Mutating a minibinder against an ASCH domain protein

The site on this ASCH domain protein from Thalassoglobus neptunius posed a mixed chemical problem. Built mostly from loops, it set positively charged arginines and polar serines and glutamines beside aromatic rings and other nonpolar groups. A binder covering such a surface has to fit the nonpolar parts while making up for the hydrogen bonds that the polar parts lose with water.

The target sequence was: MVFSNSHERLQHLSNETRAERPRKFRVKRASSIEQVIVSSDPQQHPNPELIALAIQQPWAELILRGIKTVEIRSVSPGTQSLVYLYSSRQLSRIASAQTAIEKYDLDRKTLPTGVIVGTVTINGCTSSTASDADAACVSPQELEGLYSWHLEDPQRIAPCLTPKYFPYGMWFYPFRRRSSGPSRKKTTDDSTA

The starting minibinder, 63 residues long, was: KVEEIIEFLREFLKEDEDIQYVIDEIRYYTLDEIEDVLYEMYEDKKESRKFRRLFREMIRILR

All structures and changes in binding described here were computed, not measured at the bench.

In the starting model, the binder's third helix supplied most of the interface, largely through the acidic residues E33, E35, D36, E40, E43 and D44. Its second helix rested Y21 and V22 against target Y168, and Y29 in the connecting loop met target M170. Each trial was made on the best design so far, called the current lead, and compared with it. Mutations always refer to the binder.

Trial 1, V22Y/E40F/E43V, was predicted to be very harmful. In helix 3, binder E40 had hydrogen-bonded to target Y86 and the backbone of target R89, while fitting against target S88 and P167. Binder E43 had lain against target R89 and F166, and binder V22 against target Y168. The variant could not be placed reliably on the target. Phenylalanine cannot make the glutamate's hydrogen bonds, which offered one explanation, but the three mutations were not separated. The starting design remained the current lead.

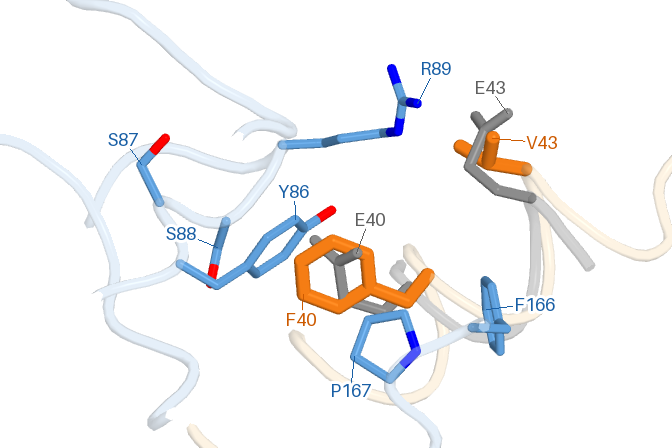
E40F and E43V are shown near target Y86, S88, R89, F166 and P167, with old side chains in gray, new ones in orange and target residues in blue. Only one of the repeated predictions is pictured each time, with dashes for its possible hydrogen bonds; the description keeps to bonds found in a majority of the models.

Trial 2 introduced D44W, which was predicted to be damaging. The helix 3 aspartate had touched target F166 and hydrogen-bonded to target Y168. Tryptophan instead bonded to target Y86 and spread over target R89, P163, F166 and P167. The binder shifted, its Y21 moving from target Y168 to S179 and its D36 losing target Q56 and S88. The large ring seemed to gain its local contacts at the expense of polar interactions along the helix.

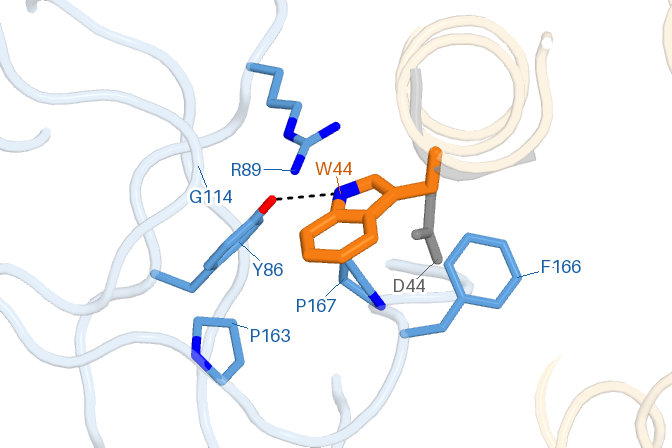
D44W is shown near target Y86, R89, P163, F166 and P167, with the old binder superimposed on the new pose.

In trial 3, V37S/M41V/D44V was predicted to be severely damaging. These helix 3 residues had covered one target loop, with binder V37 on target G169, binder M41 on target Y168, and binder D44 on target F166 and Y168. No dependable bound structure emerged. Less nonpolar surface at 37 and 41, or the missing hydrogen-bond acceptor at 44, could have been responsible.

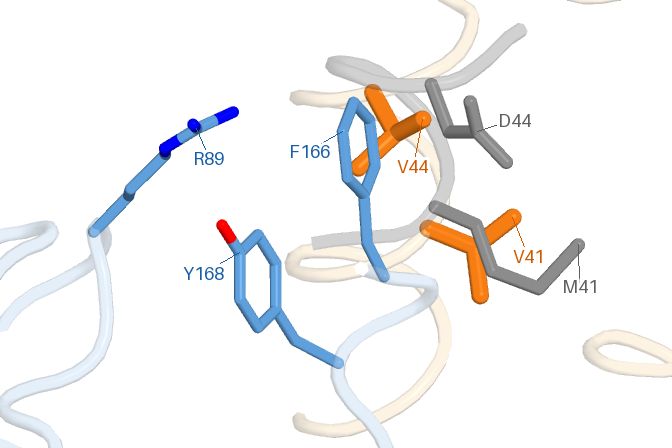
D44V and M41V are shown with target R89, F166 and Y168.

D32Y, in trial 4, was predicted to be helpful. Near the start of helix 3, the aspartate had only grazed target I94, whereas tyrosine lay against both target R93 and I94. An aromatic ring offers a broad face to isoleucine and to the long arginine side chain, which plausibly explained the gain. The pose also moved, bringing binder I19 and V37 onto target Y168 and taking binder Y21 off it. This variant became the current lead.

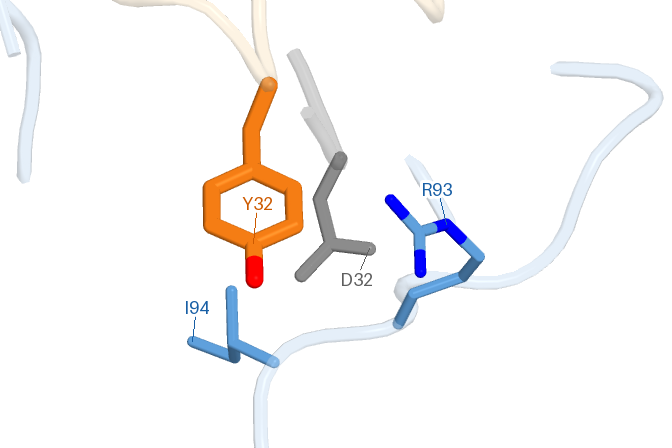
D32Y is shown beside target R93 and I94.

Trial 5 added D18K/Y21Q/D24N and was predicted to be advantageous. In helix 2, binder D18 had made only glancing contact with target R178, S179 and G181, and binder Y21 no longer had a stable partner. The new K18 rested on target Y168, as a lysine's long carbon chain can on a ring, and the new Q21 hydrogen-bonded to target R178. Binder position 24 made no lasting contact before or after. The pose shifted, costing binder Y29 its hydrogen bond to the target M170 backbone and binder V37 its contact with target Y168. The new interactions may have outweighed these losses, though no single mutation could be credited. All three joined D32Y in the current lead.

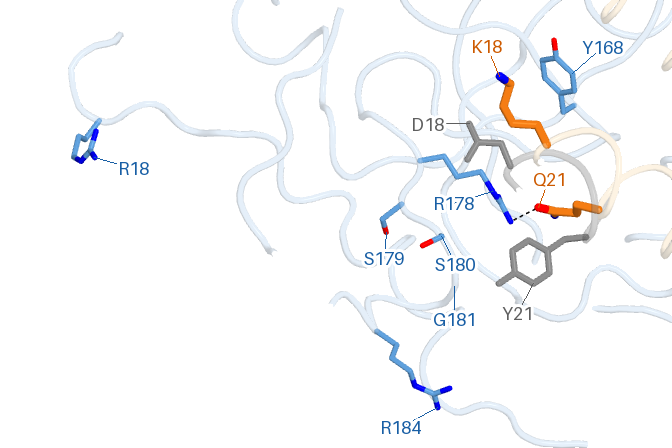
D18K and Y21Q are shown with target Y168, R178, S179, S180 and G181.

Trial 6, K18Q/E33D/E35R, was predicted to be highly damaging. Binder E33 had hydrogen-bonded to the side chain and backbone of target S74, and binder E35 had bonded to target Q90 and formed a salt bridge with target R93. The variant had no convincing placement. Aspartate may have been too short at 33, and arginine at 35 may have been repelled by target R93. Removing binder K18 from target Y168 could also have contributed.

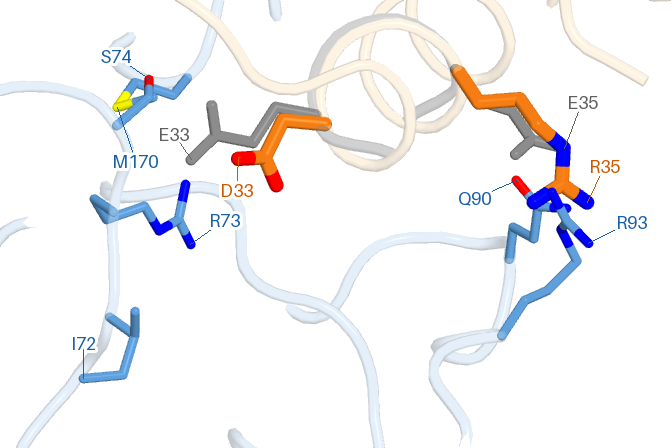
E33D and E35R are shown near target S74, Q90 and R93, with the variant superimposed on the earlier design's pose.

In trial 7, D36N was predicted to be very harmful. The helix 3 aspartate had touched target Q56 and hydrogen-bonded to target S88. Asparagine kept both interactions and added a hydrogen bond to target Q56. Elsewhere, binder E40 gained a salt bridge and a backbone hydrogen bond with target R89, binder Y39 replaced Y32 against target R93, and binder E43 and D44 left target F166. The local contacts did not explain so large a penalty, although the lost negative charge or the distant rearrangement might have.

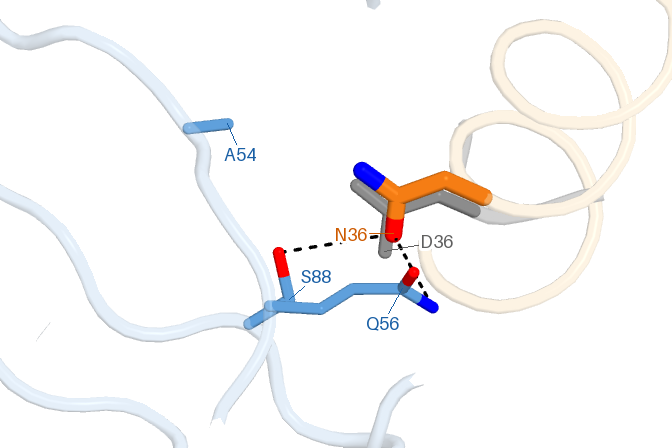
D36N is shown with target A54, Q56 and S88.

The combination I19V/D36S/K45R, in trial 8, was predicted to be strongly damaging. Serine at binder position 36 still touched target Q56 but made no hydrogen bond to target S88. Binder K45 had lain against target Y168 and binder I19 had brushed it, and neither replacement held a contact. Binder E43 also left target F166. The result was consistent with a preference for aspartate at 36, but the other mutations could have shared the blame.

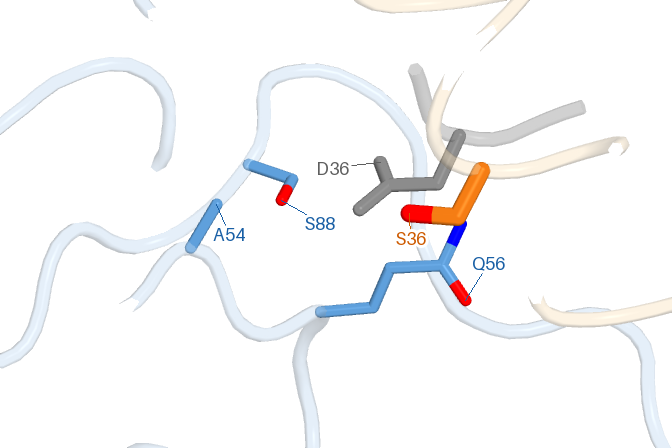
D36S is shown with target A54, Q56 and S88.

Trial 9 tested E40D, which was predicted to be severely harmful. The mutation kept the charge and removed one methylene group, yet no reliable complex was obtained. The shorter side chain probably could not reach target Y86 and the target R89 backbone together, suggesting that charge alone was insufficient here.

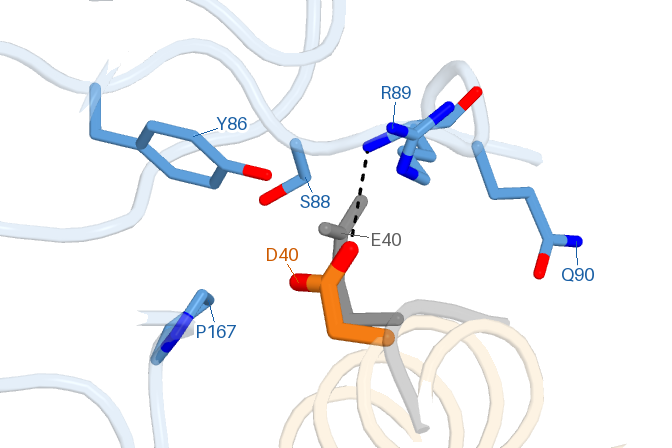
E40D is shown among target Y86, S88, R89, Q90 and P167.

E40Y, in trial 10, was predicted to be very damaging. Tyrosine fitted against target A54, S88 and P167 and hydrogen-bonded to target S88, but the glutamate's bonds to target Y86 and the R89 backbone were gone. Binder Y32, E33 and E43 also lost close packing with target R93, S74 and F166, respectively. A hydroxyl on a rigid ring appeared to be a poor substitute for a well-placed carboxylate.

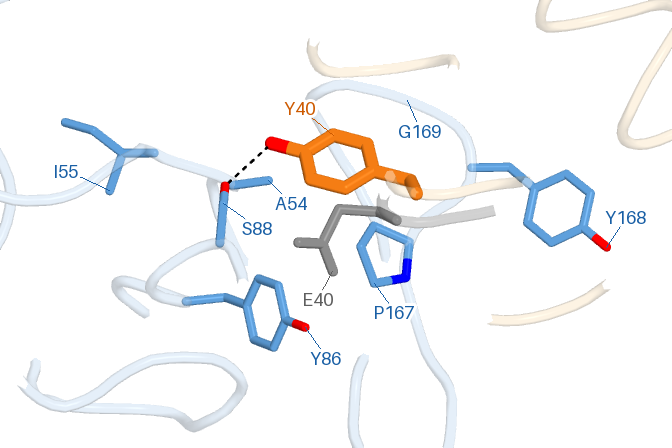
E40Y is shown among target A54, Y86, S88 and P167.

For trial 11, V22A/E25V/R63Q was predicted to be highly harmful. In helix 2, binder V22 had sat against target Y168, and binder E25 had skimmed target G169. The binder's terminal R63 had touched target R93 despite their like charges. The variant found no well-defined position on the target. Any relief of that repulsion was apparently outweighed, perhaps by reduced cover of target Y168 or by valine's weak helix preference at 25.

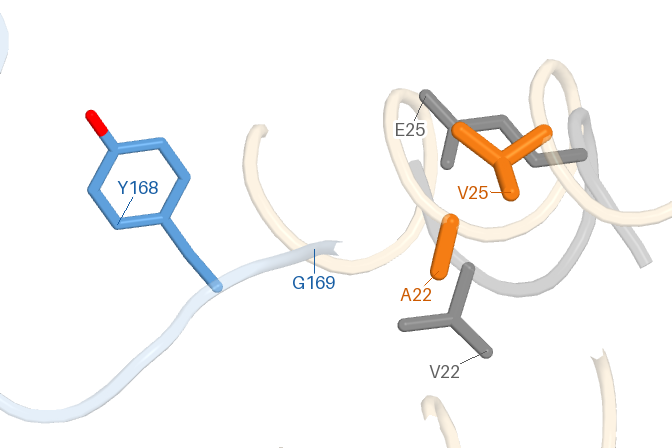
E25V and V22A are shown with target Y168 and G169.

Trial 12, M41L, was predicted to be strongly harmful. Methionine had reached from helix 3 to target Y168, whereas leucine made no persistent contact. As the pose shifted, binder Y29 regained its bond to the target M170 backbone, but binder E33, E40 and E43 lost packing with target S74, S88 and F166, respectively. Since both side chains are nonpolar, methionine's length and flexibility probably made the difference.

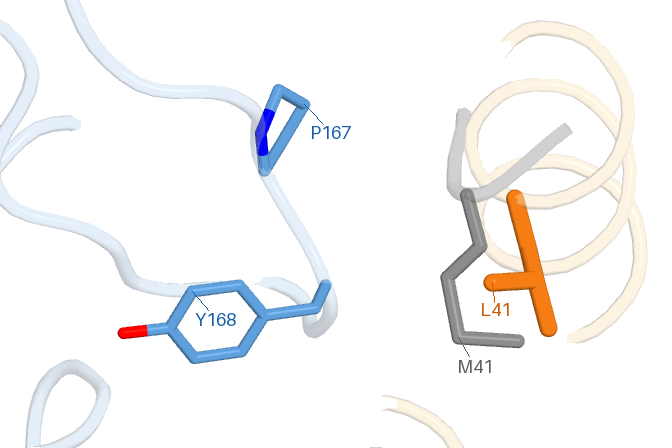
M41L is shown beside target P167 and Y168.

In trial 13, E40W was predicted to be severely damaging. No trustworthy bound arrangement was found. Tryptophan is bulky and cannot accept hydrogen bonds as the glutamate had from target Y86 and the R89 backbone. Together with the aspartate and tyrosine variants, this suggested that the position needed both a carboxylate and glutamate's reach.

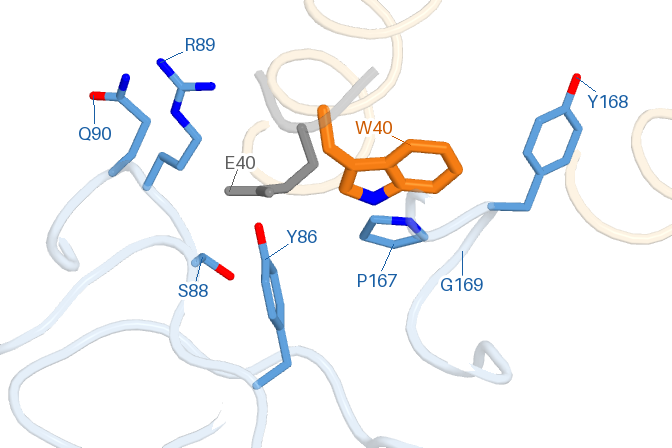
E40W is shown among target Y86, S88, R89, P167 and Y168.

Trial 14 combined E33Q/E35R/D44E and was predicted to be very harmful. The mutations removed the charge facing target S74, reversed the charge facing target R93, and lengthened the acid that had bonded to target Y168. The complex could not be modelled with confidence. E35R was shared with trial 6, making repulsion from target R93 a reasonable suspect, although neither trial isolated it.

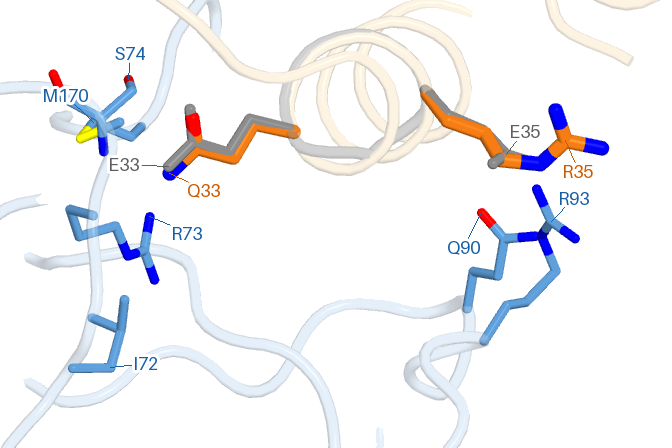
E33Q and E35R are shown near target S74, Q90 and R93, with the variant superimposed on the earlier design's pose.

K45Y, in trial 15, was predicted to be highly damaging. Both lysine and tyrosine at this helix 3 position lay against target Y168. Binder Y29 recovered its bond to the target M170 backbone, while binder E43 and D44 came away from target F166. The ring may have disturbed its neighbours, but the contacts did not clearly account for the size of the effect.

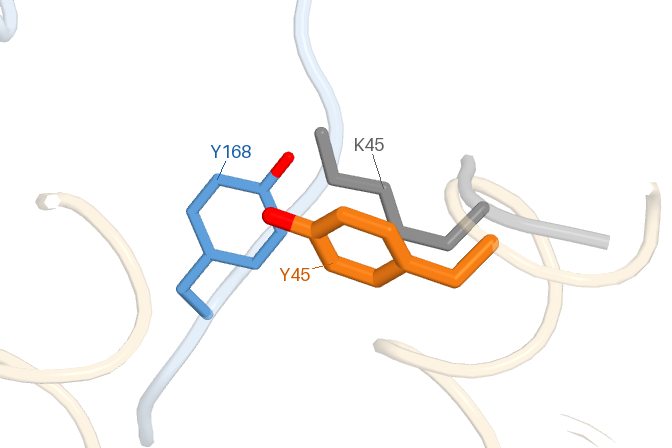
K45Y is shown beside target Y168.

Trial 16 introduced E35Y, which was predicted to be strongly damaging. Tyrosine kept a hydrogen bond to target Q90 and touched target R93, but could not form the salt bridge. In the shifted pose, binder Y29 met target V75 and binder E40 gained polar interactions with target R89, while binder K18 left target Y168 and binder E43 and D44 left target F166. As with the arginine variants, the result suggested that a negative charge belonged opposite target R93.

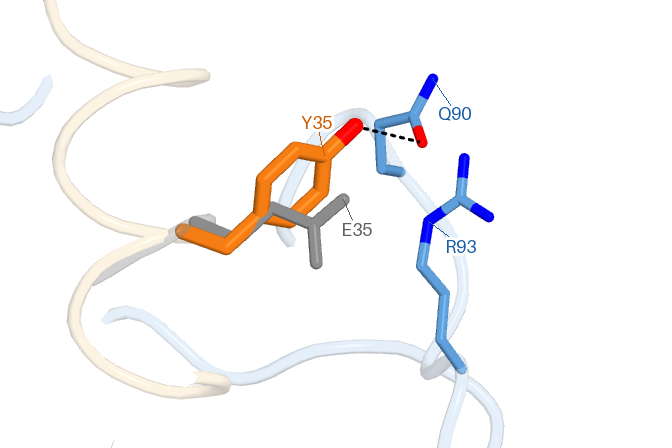
E35Y is shown with target Q90 and R93.

In trial 17, V22I was predicted to be very harmful. Isoleucine touched target Y168 as valine had, but the binder moved and its K18 lost contact with that ring. The extra carbon may have upset a close fit. Alanine and tyrosine at this position had also fared badly, though only alongside other mutations.

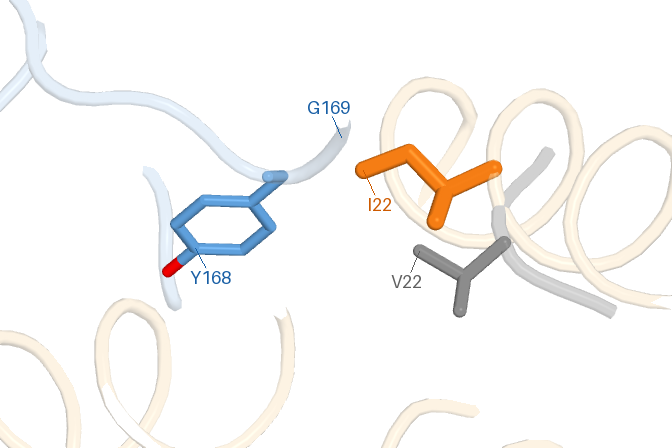
V22I is shown with target Y168 and G169.

The best design overall was the lead from trial 5, carrying D18K/Y21Q/D24N/D32Y. Together these mutations were predicted to be highly advantageous relative to the start, and the interface was modelled with confidence.

Its sequence was: KVEEIIEFLREFLKEDEKIQQVINEIRYYTLYEIEDVLYEMYEDKKESRKFRRLFREMIRILR

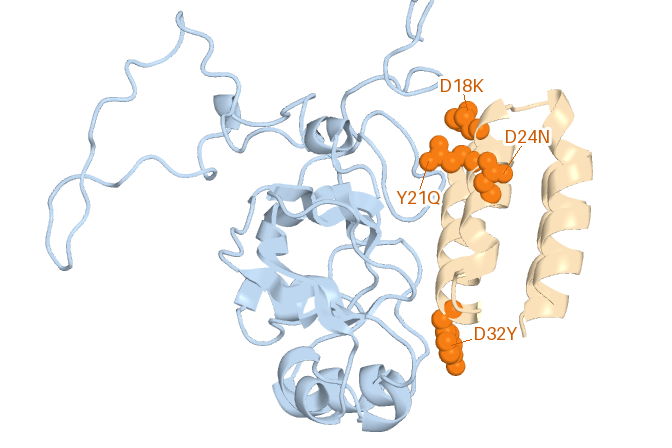
The whole final complex is shown with the target in pale blue, the binder in pale orange and the side chains that differ from the start as orange spheres.

For this target, the predictions favored an acidic third helix with precisely placed carboxylates. Single mutations supported glutamate at binder position 40 for target Y86 and the R89 backbone, aspartate at 36 for target Q56 and S88, and glutamate at 35 for target Q90 and R93. Binder E33 bonded to target S74, but was tested only in combinations. At binder position 32, tyrosine against target R93 and I94 was preferred to aspartate.

Around target F166 and Y168, the predictions favored a closely fitted set of binder side chains: compact V22, flexible M41, hydrogen-bonding D44 and long-chained K45. Contact between binder E43 and target F166 also seemed worth keeping, since many damaging variants lost it. Binder K18 on target Y168 and binder Q21 on target R178 were favored as a group with binder N24. The predictions argued against aromatic replacements at binder positions 35, 40, 44 and 45, against removing the charge at 35 or 36, and against assuming that conservative mutations such as E40D, M41L or V22I would be harmless.